# Designing a minibinder for a TerB family tellurite resistance protein

The target is a TerB family tellurite resistance protein from Sphingobacteriales bacterium UPWRP_1.

Target sequence: MKLIEEHHINSAIATANNLSEEEIDGFVSRFKEAQPILFVYLLAVCEDELDDEEIESLFFTGVIIWYATQLAGANVPAVTSETLEEVDAQNAELLSKLSPDDEEEEIIFDFESLVHNHAQPNLLEFALVSSFDDEALDHDSAGLFFMSLKTFIECLDKQGGANAA

Starting binder: MRSRRRRRFRKLLRPLLRTLKAFEKKYGRKFLRRVIRAIEEFKHASSIEIIAELRNYRSTKGGDPEEEDALIMVLIIKVVFRAA

Computed backbone of the complex, before any changes:
Amino acid sequence: MKLIEEHHINSAIATANNLSEEEIDGFVSRFKEAQPILFVYLLAVCEDELDDEEIESLFFTGVIIWYATQLAGANVPAVTSETLEEVDAQNAELLSKLSPDDEEEEIIFDFESLVHNHAQPNLLEFALVSSFDDEALDHDSAGLFFMSLKTFIECLDKQGGANAA
Amino acid sequence: MRSRRRRRFRKLLRPLLRTLKAFEKKYGRKFLRRVIRAIEEFKHASSIEIIAELRNYRSTKGGDPEEEDALIMVLIIKVVFRAA
């Protein structure tokens, strides 16, 4: 997928914040129709680990990321089950290698290294800020929040790059 | 985002979250994989065609309740948030 720039993300945030209540239903419906597998993924991936409000925040952040890809003209096809399973497995393995007893500052530093070296650093930076600026999220919840968004972004990136090769 | 718009997002999502939570509690985390594969299998099907498949499945396949509930989830996903 082409590099998503910071101004695409800023425009997506502004659009989401200016929707009327009537427009919100249509906005969510557009995401669901474009990315039905990622839609259900965001709602269910951390169902045992995040509370409903945290899942709703995860979903909202994911919709903004998706809309930023639309504003950039990336035209990402619907993510397949195969793509999601592959990316999810890769990130589950990565997460298992991180120390479970690390302090929050060490975990944030490790995640910042992942952002810096990523093919979509602007999207991952937005995910990192969204995960760790929310003081309602505890240490473990913020890490799971971020890794779920990382999987979401990487699914879009992989599926949106299939035609570029 | 204004607090009213955040509340609208939450109201839209709450029934779906409760339904997914109920099914995942019943079948475990593997249920998400079953739903995802059903979404892909039925990506071109209309809601009417999915209803017909549910009726046919119950009469011919011996009624695997997890597969039926996954297909019910696909139907719910296809019909929610449809504009009036």
């Amino acid at each position: 997928m082409k590099l998503i720039e910071e101004h695409h993300i800023n425009s997506a945030i502004a659009t989401a914040n200016n929707l009327s209540e009537e427009e919100i239903d249509g906005f969510v419906s557009r995401f669901k129709e474009a990315q039905p597998i990622l839609f259900v993924y965001l709602l269910a991936v951390c169902e045992d680990e995040l509370d409903d409000e945290e899942i709703e925040s995860l979903f909202f952040t994911g919709v903004i990321i998706w809309y930023a890809t639309q504003l950039a003209g990336a035209n990402v096809p619907a993510v397949t089950s195969e793509t999601l399973e592959e990316v999810d497995a890769q990130n589950a393995e990565l997460l298992s290698k991180l120390s479970p007893d690390d302090e929050e500052e060490e975990i944030i530093f490790d995640f910042e290294s992942l952002v810096h070296n990523h093919a979509q650093p602007n999207l991952l930076e937005f995910a990192l800020v969204s995960s760790f600026d929310d003081e309602a999220l505890d240490h473990d919840s913020a890490g799971l929040f971020f890794m779920s968004l990382k999987t979401f972004i990487e699914c879009l990136d992989k599926q949106g790059g299939a035609n570029a090769a | 985002m204004r607090s009213r718009r955040r509340r609208r997002f939450r109201k839209l999502l709450r029934p779906l979250l409760r339904t997914l939570k109920a099914f995942e509690k019943k079948y475990g985390r593997k249920f998400l994989r079953r739903v995802i594969r059903a979404i892909e299998e039925f990506k071109h099907a209309s809601s009417i065609e999915i209803i017909a498949e549910l009726r046919n499945y119950r009469s011919t396949k011996g009624g695997d309740p997890e597969e039926e509930d996954a297909l019910i989830m696909v139907l719910i996903i296809k019909v929610v948030f449809r504009a009036a």

All structures and binding changes here are computed predictions, not experimental observations.

## The binder's first helix and its neighbours

Q: Binder loop residue Arg5 touches target Asn17, Asn18 and Ile24. Binder Leu13 (helix 1) meets target Leu43, Glu56 and Phe59, and Ile77 (helix 4) meets target Lys32, Phe39 and Val40. Does p.Arg5Leu/p.Leu13Ile/p.Ile77Val show enhanced predicted affinity over the starting design?

A: Yes, enhanced, and all three mutations are kept. Leu5 gives up a hydrogen bond but lies against target Ile24 and Phe60, a nonpolar patch that plausibly suits it. Ile13 keeps the old contacts, while Val77 loses target Val40. No mutation can be credited alone.

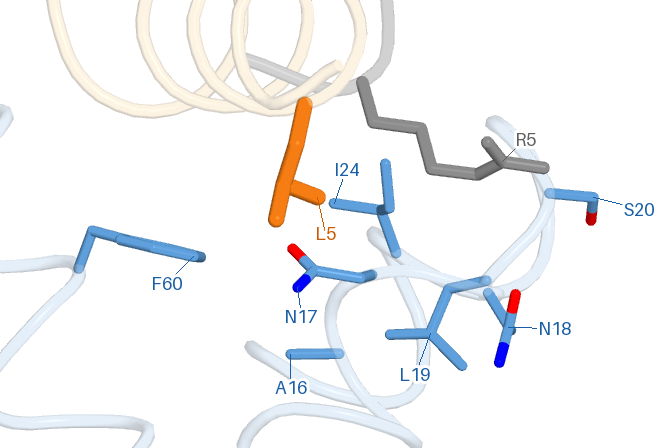
Close-up of p.Arg5Leu near target Asn17, Ile24 and Phe60, with the old side chain gray, the new one orange and target residues blue. Each close-up shows one of several predicted models, with close polar atoms joined by dashes; the discussion ignores those that don't recur across predictions.

Q: Say we engineered p.Ile13His/p.Glu24Met/p.Leu32Val/p.Glu40Lys into the binder. Ile13 rests on target Leu43 and Phe59, and Glu24 sits near the like-charged target Glu47. In helix 2, Leu32 touches target Ala44 and Glu40 hydrogen-bonds to target Ser81. Gain, loss, or no real change in predicted binding?

A: A large loss, with no reliable placement of the binder. Polar histidine may fit the hydrophobic patch poorly, though any of the mutations could contribute.

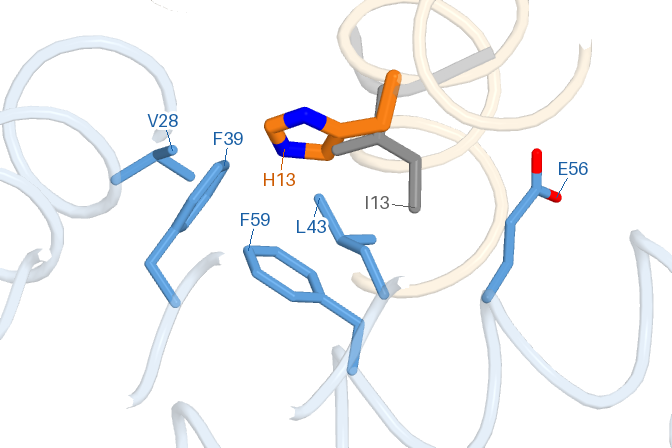
p.Ile13His beside target Phe39, Leu43 and Phe59.

Q: Binder Leu17 and Leu20 both contact target Leu43, Leu17 also reaches target Ile55, and binder Ile39 covers target Pro36, Ile37 and Val40. Does p.Leu17Arg/p.Leu20Lys/p.Ile39Leu improve predicted complementarity at the interface?

A: No, predicted binding worsens sharply, and no dependable complex emerges. Although the target is acidic, this spot is nonpolar, so burying positive charges here is probably costly.

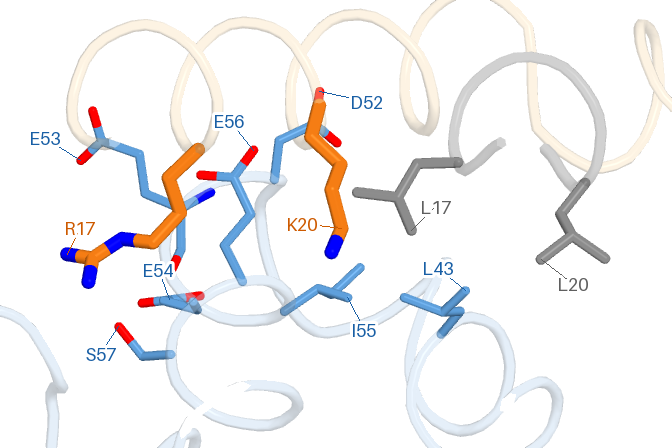
p.Leu17Arg/p.Leu20Lys, laid onto the earlier pose, near target Leu43, Asp52 and Ile55.

Q: Binder Arg2 grazes target Asn17, and Leu16 sits on target Phe39 and Leu43. Binder Lys21 and Glu24 touch target Glu47, with Lys21 also forming a salt bridge to target Asp52. Does p.Arg2Leu/p.Leu16Phe/p.Lys21Pro/p.Glu24Lys show enhanced predicted affinity over the best design so far?

A: No, greatly diminished, and the binder's position becomes uncertain. Proline cannot keep the salt bridge and may disrupt helix 1, while phenylalanine could crowd position 16.

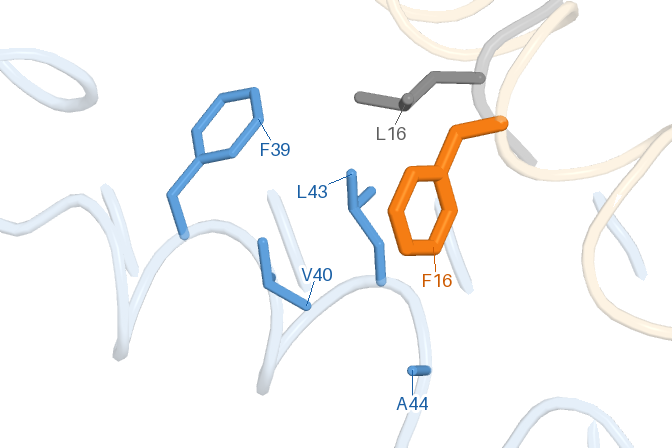
p.Leu16Phe beside target Phe39, Val40 and Leu43.

Q: Say we engineered p.Arg8Tyr/p.Glu24Phe into helix 1. Arg8 touches target Glu21 and Ile24 and pairs with target Asp25, while Glu24 still faces target Glu47. Gain, loss, or no real change in predicted binding?

A: A gain, and both mutations carry forward. Tyr8 hydrogen-bonds to target Asp25 and covers target Ile24 and Val28. Phe24 lies against target Ala44 and Glu47. Added packing and relief of charge repulsion are both plausible causes.

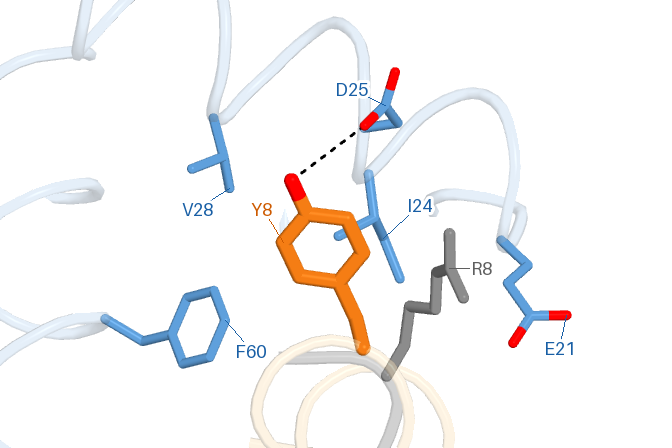
p.Arg8Tyr near target Ile24, Asp25 and Val28.

## The terminal loops and the second helix

Q: Binder Arg4 hydrogen-bonds to the backbone of target Leu19. Binder Arg29 (helix 2) bonds to the backbone of target Val45 and pairs with target Glu49, while Ser59 (helix 3) has no lasting contact. Does p.Arg4Gly/p.Arg29Met/p.Ser59Lys improve predicted complementarity?

A: No, predicted binding worsens greatly. Gly4 and Met29 only brush the target, and Lys59 adds no steady contact. Losing the arginines' polar bonds is the likely cost.

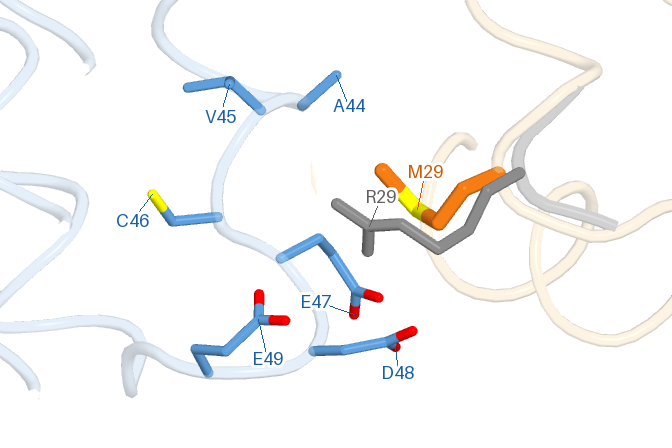
p.Arg29Met near target Val45, Asp48 and Glu49.

Q: Binder Phe9 contacts target Leu43, Ile55, Glu56, Phe59 and Phe60, and Phe81 contacts target Val28, Ser29, Lys32 and Phe39. The binder's ends, Met1 and Ala84, hardly touch. Does p.Met1Phe/p.Phe9Lys/p.Phe81Asp/p.Ala84His show enhanced predicted affinity over the best design so far?

A: No, comparable, so it is not kept. The binder shifts, and Lys9 and His84 make little or no contact. Phe1 finds a patch including target Ile9 and Phe126, while Asp81 bonds to target Ser29 and Lys32, albeit near target Glu33. These contacts may offset the lost aromatic packing.

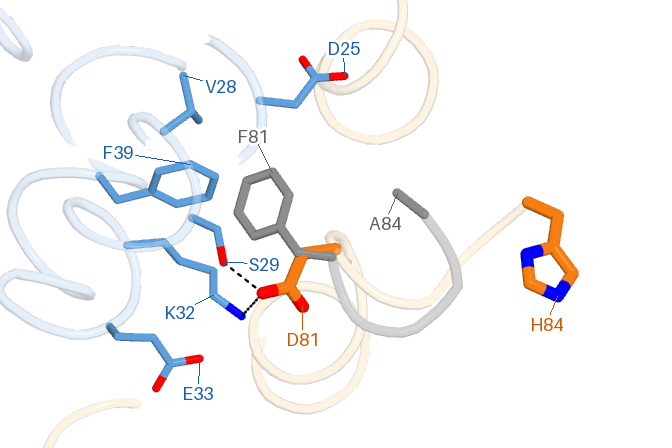
p.Phe81Asp/p.Ala84His near target Ser29, Lys32 and Glu33.

Q: Say we engineered p.Arg7Pro/p.Tyr8Phe/p.Phe9Ala into the start of helix 1. Arg7 pairs with target Glu21, Tyr8 bonds to target Asp25, and Phe9 covers the patch around target Phe59. Gain, loss, or no real change in predicted binding?

A: No real change, and the variant is set aside. Pro7 and Ala9 contribute little contact, but in a shifted pose Phe8 meets target Ile24 and Phe60, and binder Arg14 pairs with target Glu56. This end seems able to rearrange and compensate.

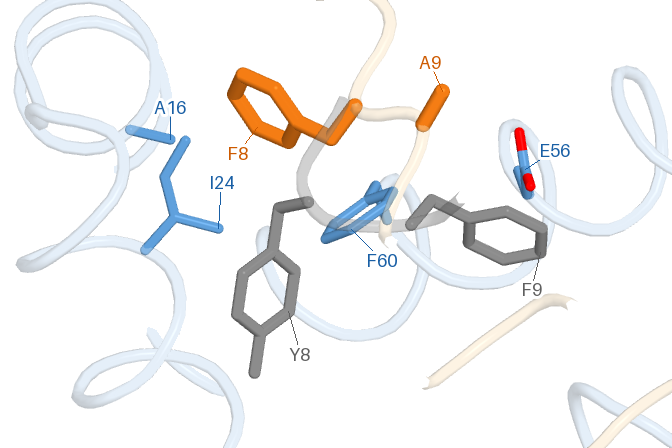
p.Tyr8Phe/p.Phe9Ala near target Ile24, Glu56 and Phe60, with the old binder laid onto the new pose.

Q: Binder Arg4 bonds to target Leu19, while Glu40 touches target Thr80 and hydrogen-bonds to target Ser81. Does p.Arg4Gly/p.Glu40Ala improve predicted complementarity?

A: No, predicted binding is far weaker. Both small replacements lose the hydrogen bonds and merely skim the surface. Gly4 has now appeared in two large losses, which casts suspicion on it without isolating it.

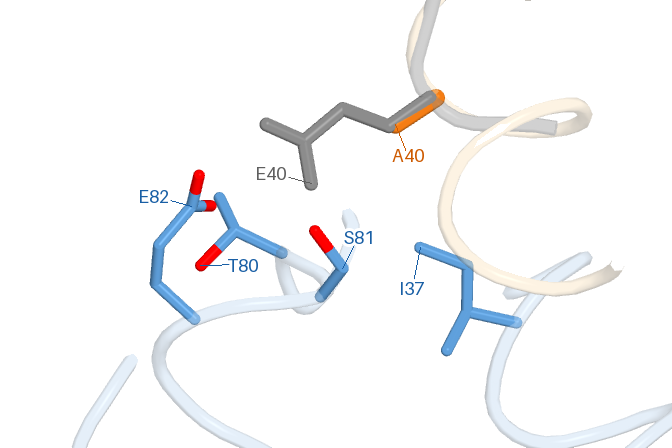
p.Glu40Ala near target Ile37, Thr80 and Ser81.

Q: Binder Met1 grazes target Asn17, Phe24 rests on target Ala44 and Glu47, and Ile36 (helix 2) meets target Ile37, Ser81 and Leu84. Does p.Met1Ile/p.Phe24Arg/p.Ile36Met show enhanced predicted affinity over the best design so far?

A: No, greatly diminished. Yet Ile1 touches target Asn17, Arg24 forms salt bridges with target Glu47 and Asp48, and Met36 reaches target Val40 and Tyr41. These contacts do not explain the loss.

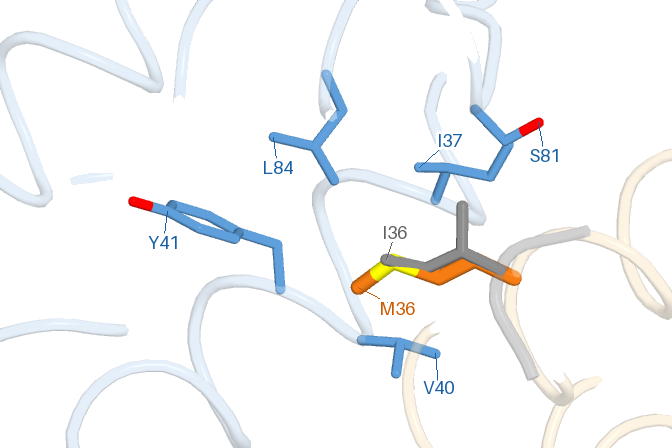
p.Ile36Met among target Ile37, Val40, Tyr41 and Leu84.

## The acidic rim and the hydrophobic centre

Q: Say we engineered p.Arg7Pro/p.Pro15Ser/p.Lys21Arg/p.Ala83Arg into the binder. Arg7 pairs with target Glu21, and Lys21 touches target Glu47 and pairs with target Asp52. Pro15 and Ala83 have no lasting contacts. Gain, loss, or no real change in predicted binding?

A: A gain, and all four are kept. Arg21 retains the Asp52 salt bridge, while the other new residues stay off the target. The pose shifts, and binder Arg10 and Arg14 both pair with target Glu56. Removing a mid-helix proline may also steady helix 1.

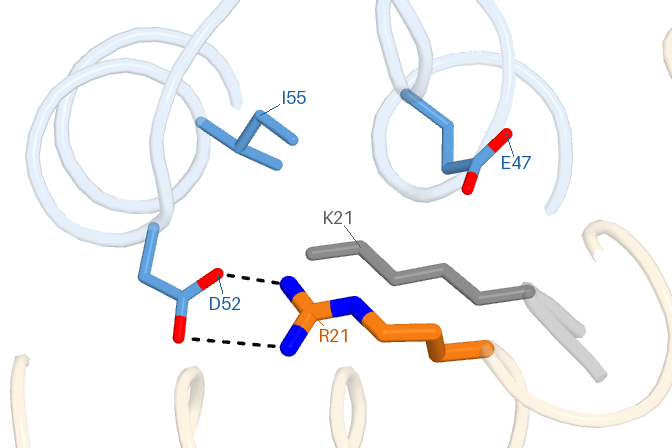
p.Lys21Arg near target Glu47, Asp52 and Ile55.

Q: Binder Met1 now touches target Ile13, Leu5 meets target Glu56 and Phe60, Leu12 meets target Val28, and Lys25 has no steady partner. Does p.Met1Arg/p.Leu5Ala/p.Leu12Trp/p.Lys25Tyr improve predicted complementarity?

A: No, predicted binding worsens. Arg1 pairs with target Asp133, Trp12 reaches target Phe39 and Phe59, and Tyr25 stays free. However, Ala5 scarcely reaches target Phe60, and binder Arg10 loses its salt bridge. Those losses may outweigh the additions.

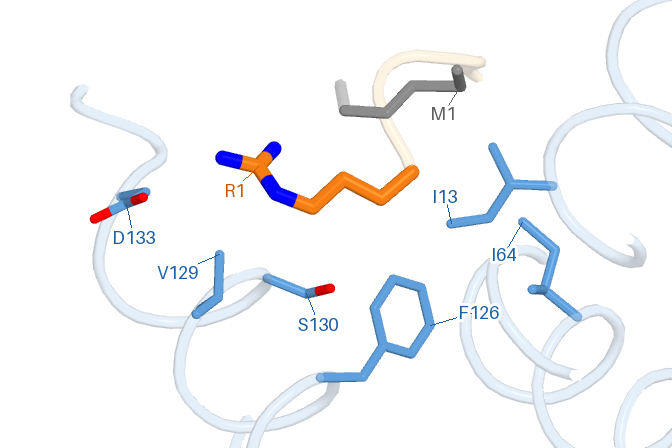
p.Met1Arg near target Ile13, Phe126 and Asp133, with the old binder laid onto the new pose.

Q: Binder Arg6 touches target Asn17 and bonds to the backbone of target Ala16 and Leu19. Binder Glu40 bonds to target Ser81, and loop residue Lys43 has no steady contact. Does p.Arg6Ser/p.Glu40Ala/p.Lys43Gln show enhanced predicted affinity over the best design so far?

A: Yes, enhanced, and all three carry forward. Ser6 touches target Glu21 and hydrogen-bonds to target Asp25, while Ala40 and Gln43 make only glancing contact. Binder Met1 now bonds to target Thr61 and Arg4 lies on target Phe60, suggesting a better-seated loop. Since Ala40 is tolerated here, Gly4 looks the likelier cause of their earlier joint loss.

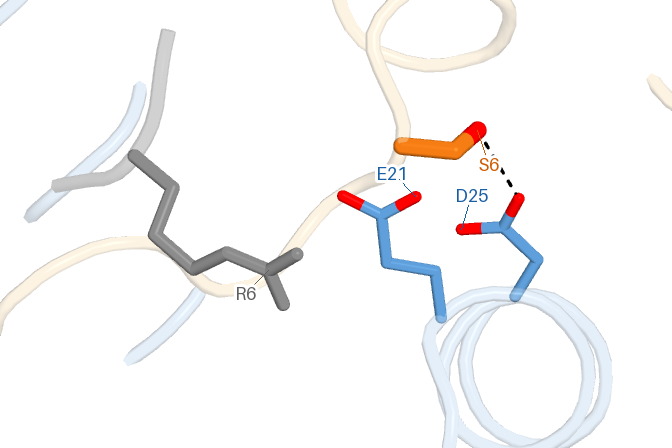
p.Arg6Ser near target Glu21 and Asp25, with the old binder laid onto the new pose.

Q: Say we engineered p.Leu5Met/p.Leu20Arg/p.Leu32Val/p.Val77Ile into the binder. Leu5 contacts target Val28, Phe59 and Phe60, and Leu20 contacts target Leu43. Leu32 touches target Ala44, and Val77 touches target Lys32 and Phe39. Gain, loss, or no real change in predicted binding?

A: A large loss, leaving no trustworthy pose. A charge at position 20 again accompanies a collapse, probably because target Leu43 needs a nonpolar partner. Val32 is also a repeat suspect.

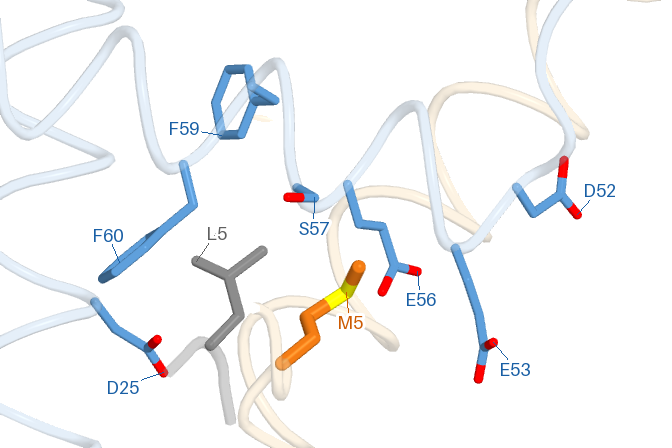
p.Leu5Met, laid onto the earlier pose, near target Glu56, Phe59 and Phe60.

Q: Binder Arg4 now bonds to the backbone of target Ala16, Asn17 and Leu19. Binder Arg29 bonds to the backbone of target Ala44 and Val45 and pairs with target Glu47, while Asn56 (helix 3) has no steady contact. Does p.Arg4Gly/p.Arg29Met/p.Asn56Arg improve predicted complementarity?

A: No, predicted binding worsens greatly. Gly4 just brushes target Asn17, Met29 only rests against target Glu47, and Arg56 finds no partner. Binder Met1 also loses its hydrogen bonds, suggesting that Arg4 anchors the loop.

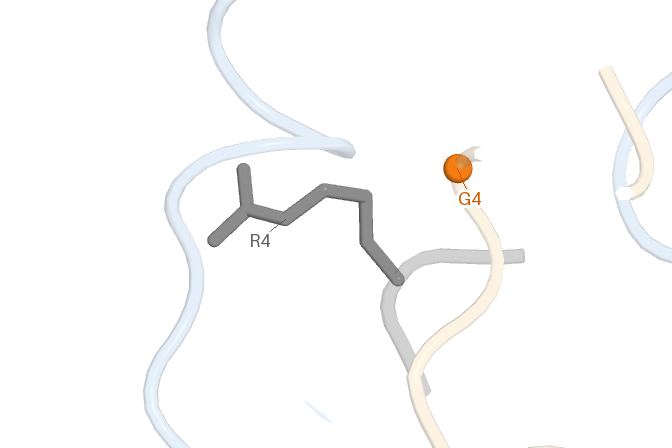
p.Arg4Gly, with the old binder laid onto the new pose and no target residue close enough to draw.

## What this target wants from a binder

The best design overall is the p.Arg6Ser/p.Glu40Ala/p.Lys43Gln variant, which inherits the earlier retained mutations. It has a confidently modelled interface and is predicted to bind far better than the start.

Final binder: MRSRLSPYFRKLIRSLLRTLRAFFKKYGRKFLRRVIRAIAEFQHASSIEIIAELRNYRSTKGGDPEEEDALIMVLIVKVVFRRA

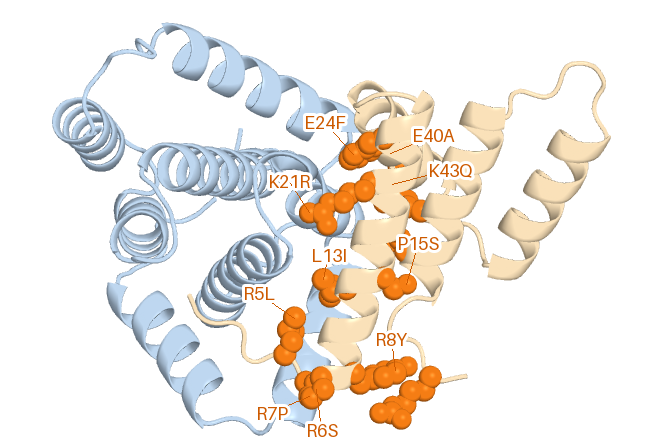
The final complex, with the target pale blue, the binder pale orange and side chains that differ from the start as orange spheres.

The predictions favor a hydrophobic centre. Binder Ile13, Leu16, Leu17 and Leu20 surround target Leu43, Leu5 covers target Phe59 and Phe60, and Phe24 and Leu32 meet target Ala44. Binder Ile36 and Ile39 rest on target Ile37, while Val77, Val80 and Phe81 pack on target Phe39 and offer backbone hydrogen bonds to target Lys32 in the case of the two valines.

At the rim, they favor arginines that reach acids or backbone: binder Arg4 at the target's Ala16–Leu19 stretch, Arg10 and Arg14 at target Glu56, Arg21 at target Asp52, and Arg29 at target Glu47. Binder positions 9, 40 and 81 appear more forgiving.

They disfavor polar or charged side chains at binder positions 13, 17 and 20, proline at 21, and smaller replacements for Arg4, Leu5 or Leu32. Because mutations always came in groups, each preference is an inference, and added salt bridges alone do not guarantee a predicted gain.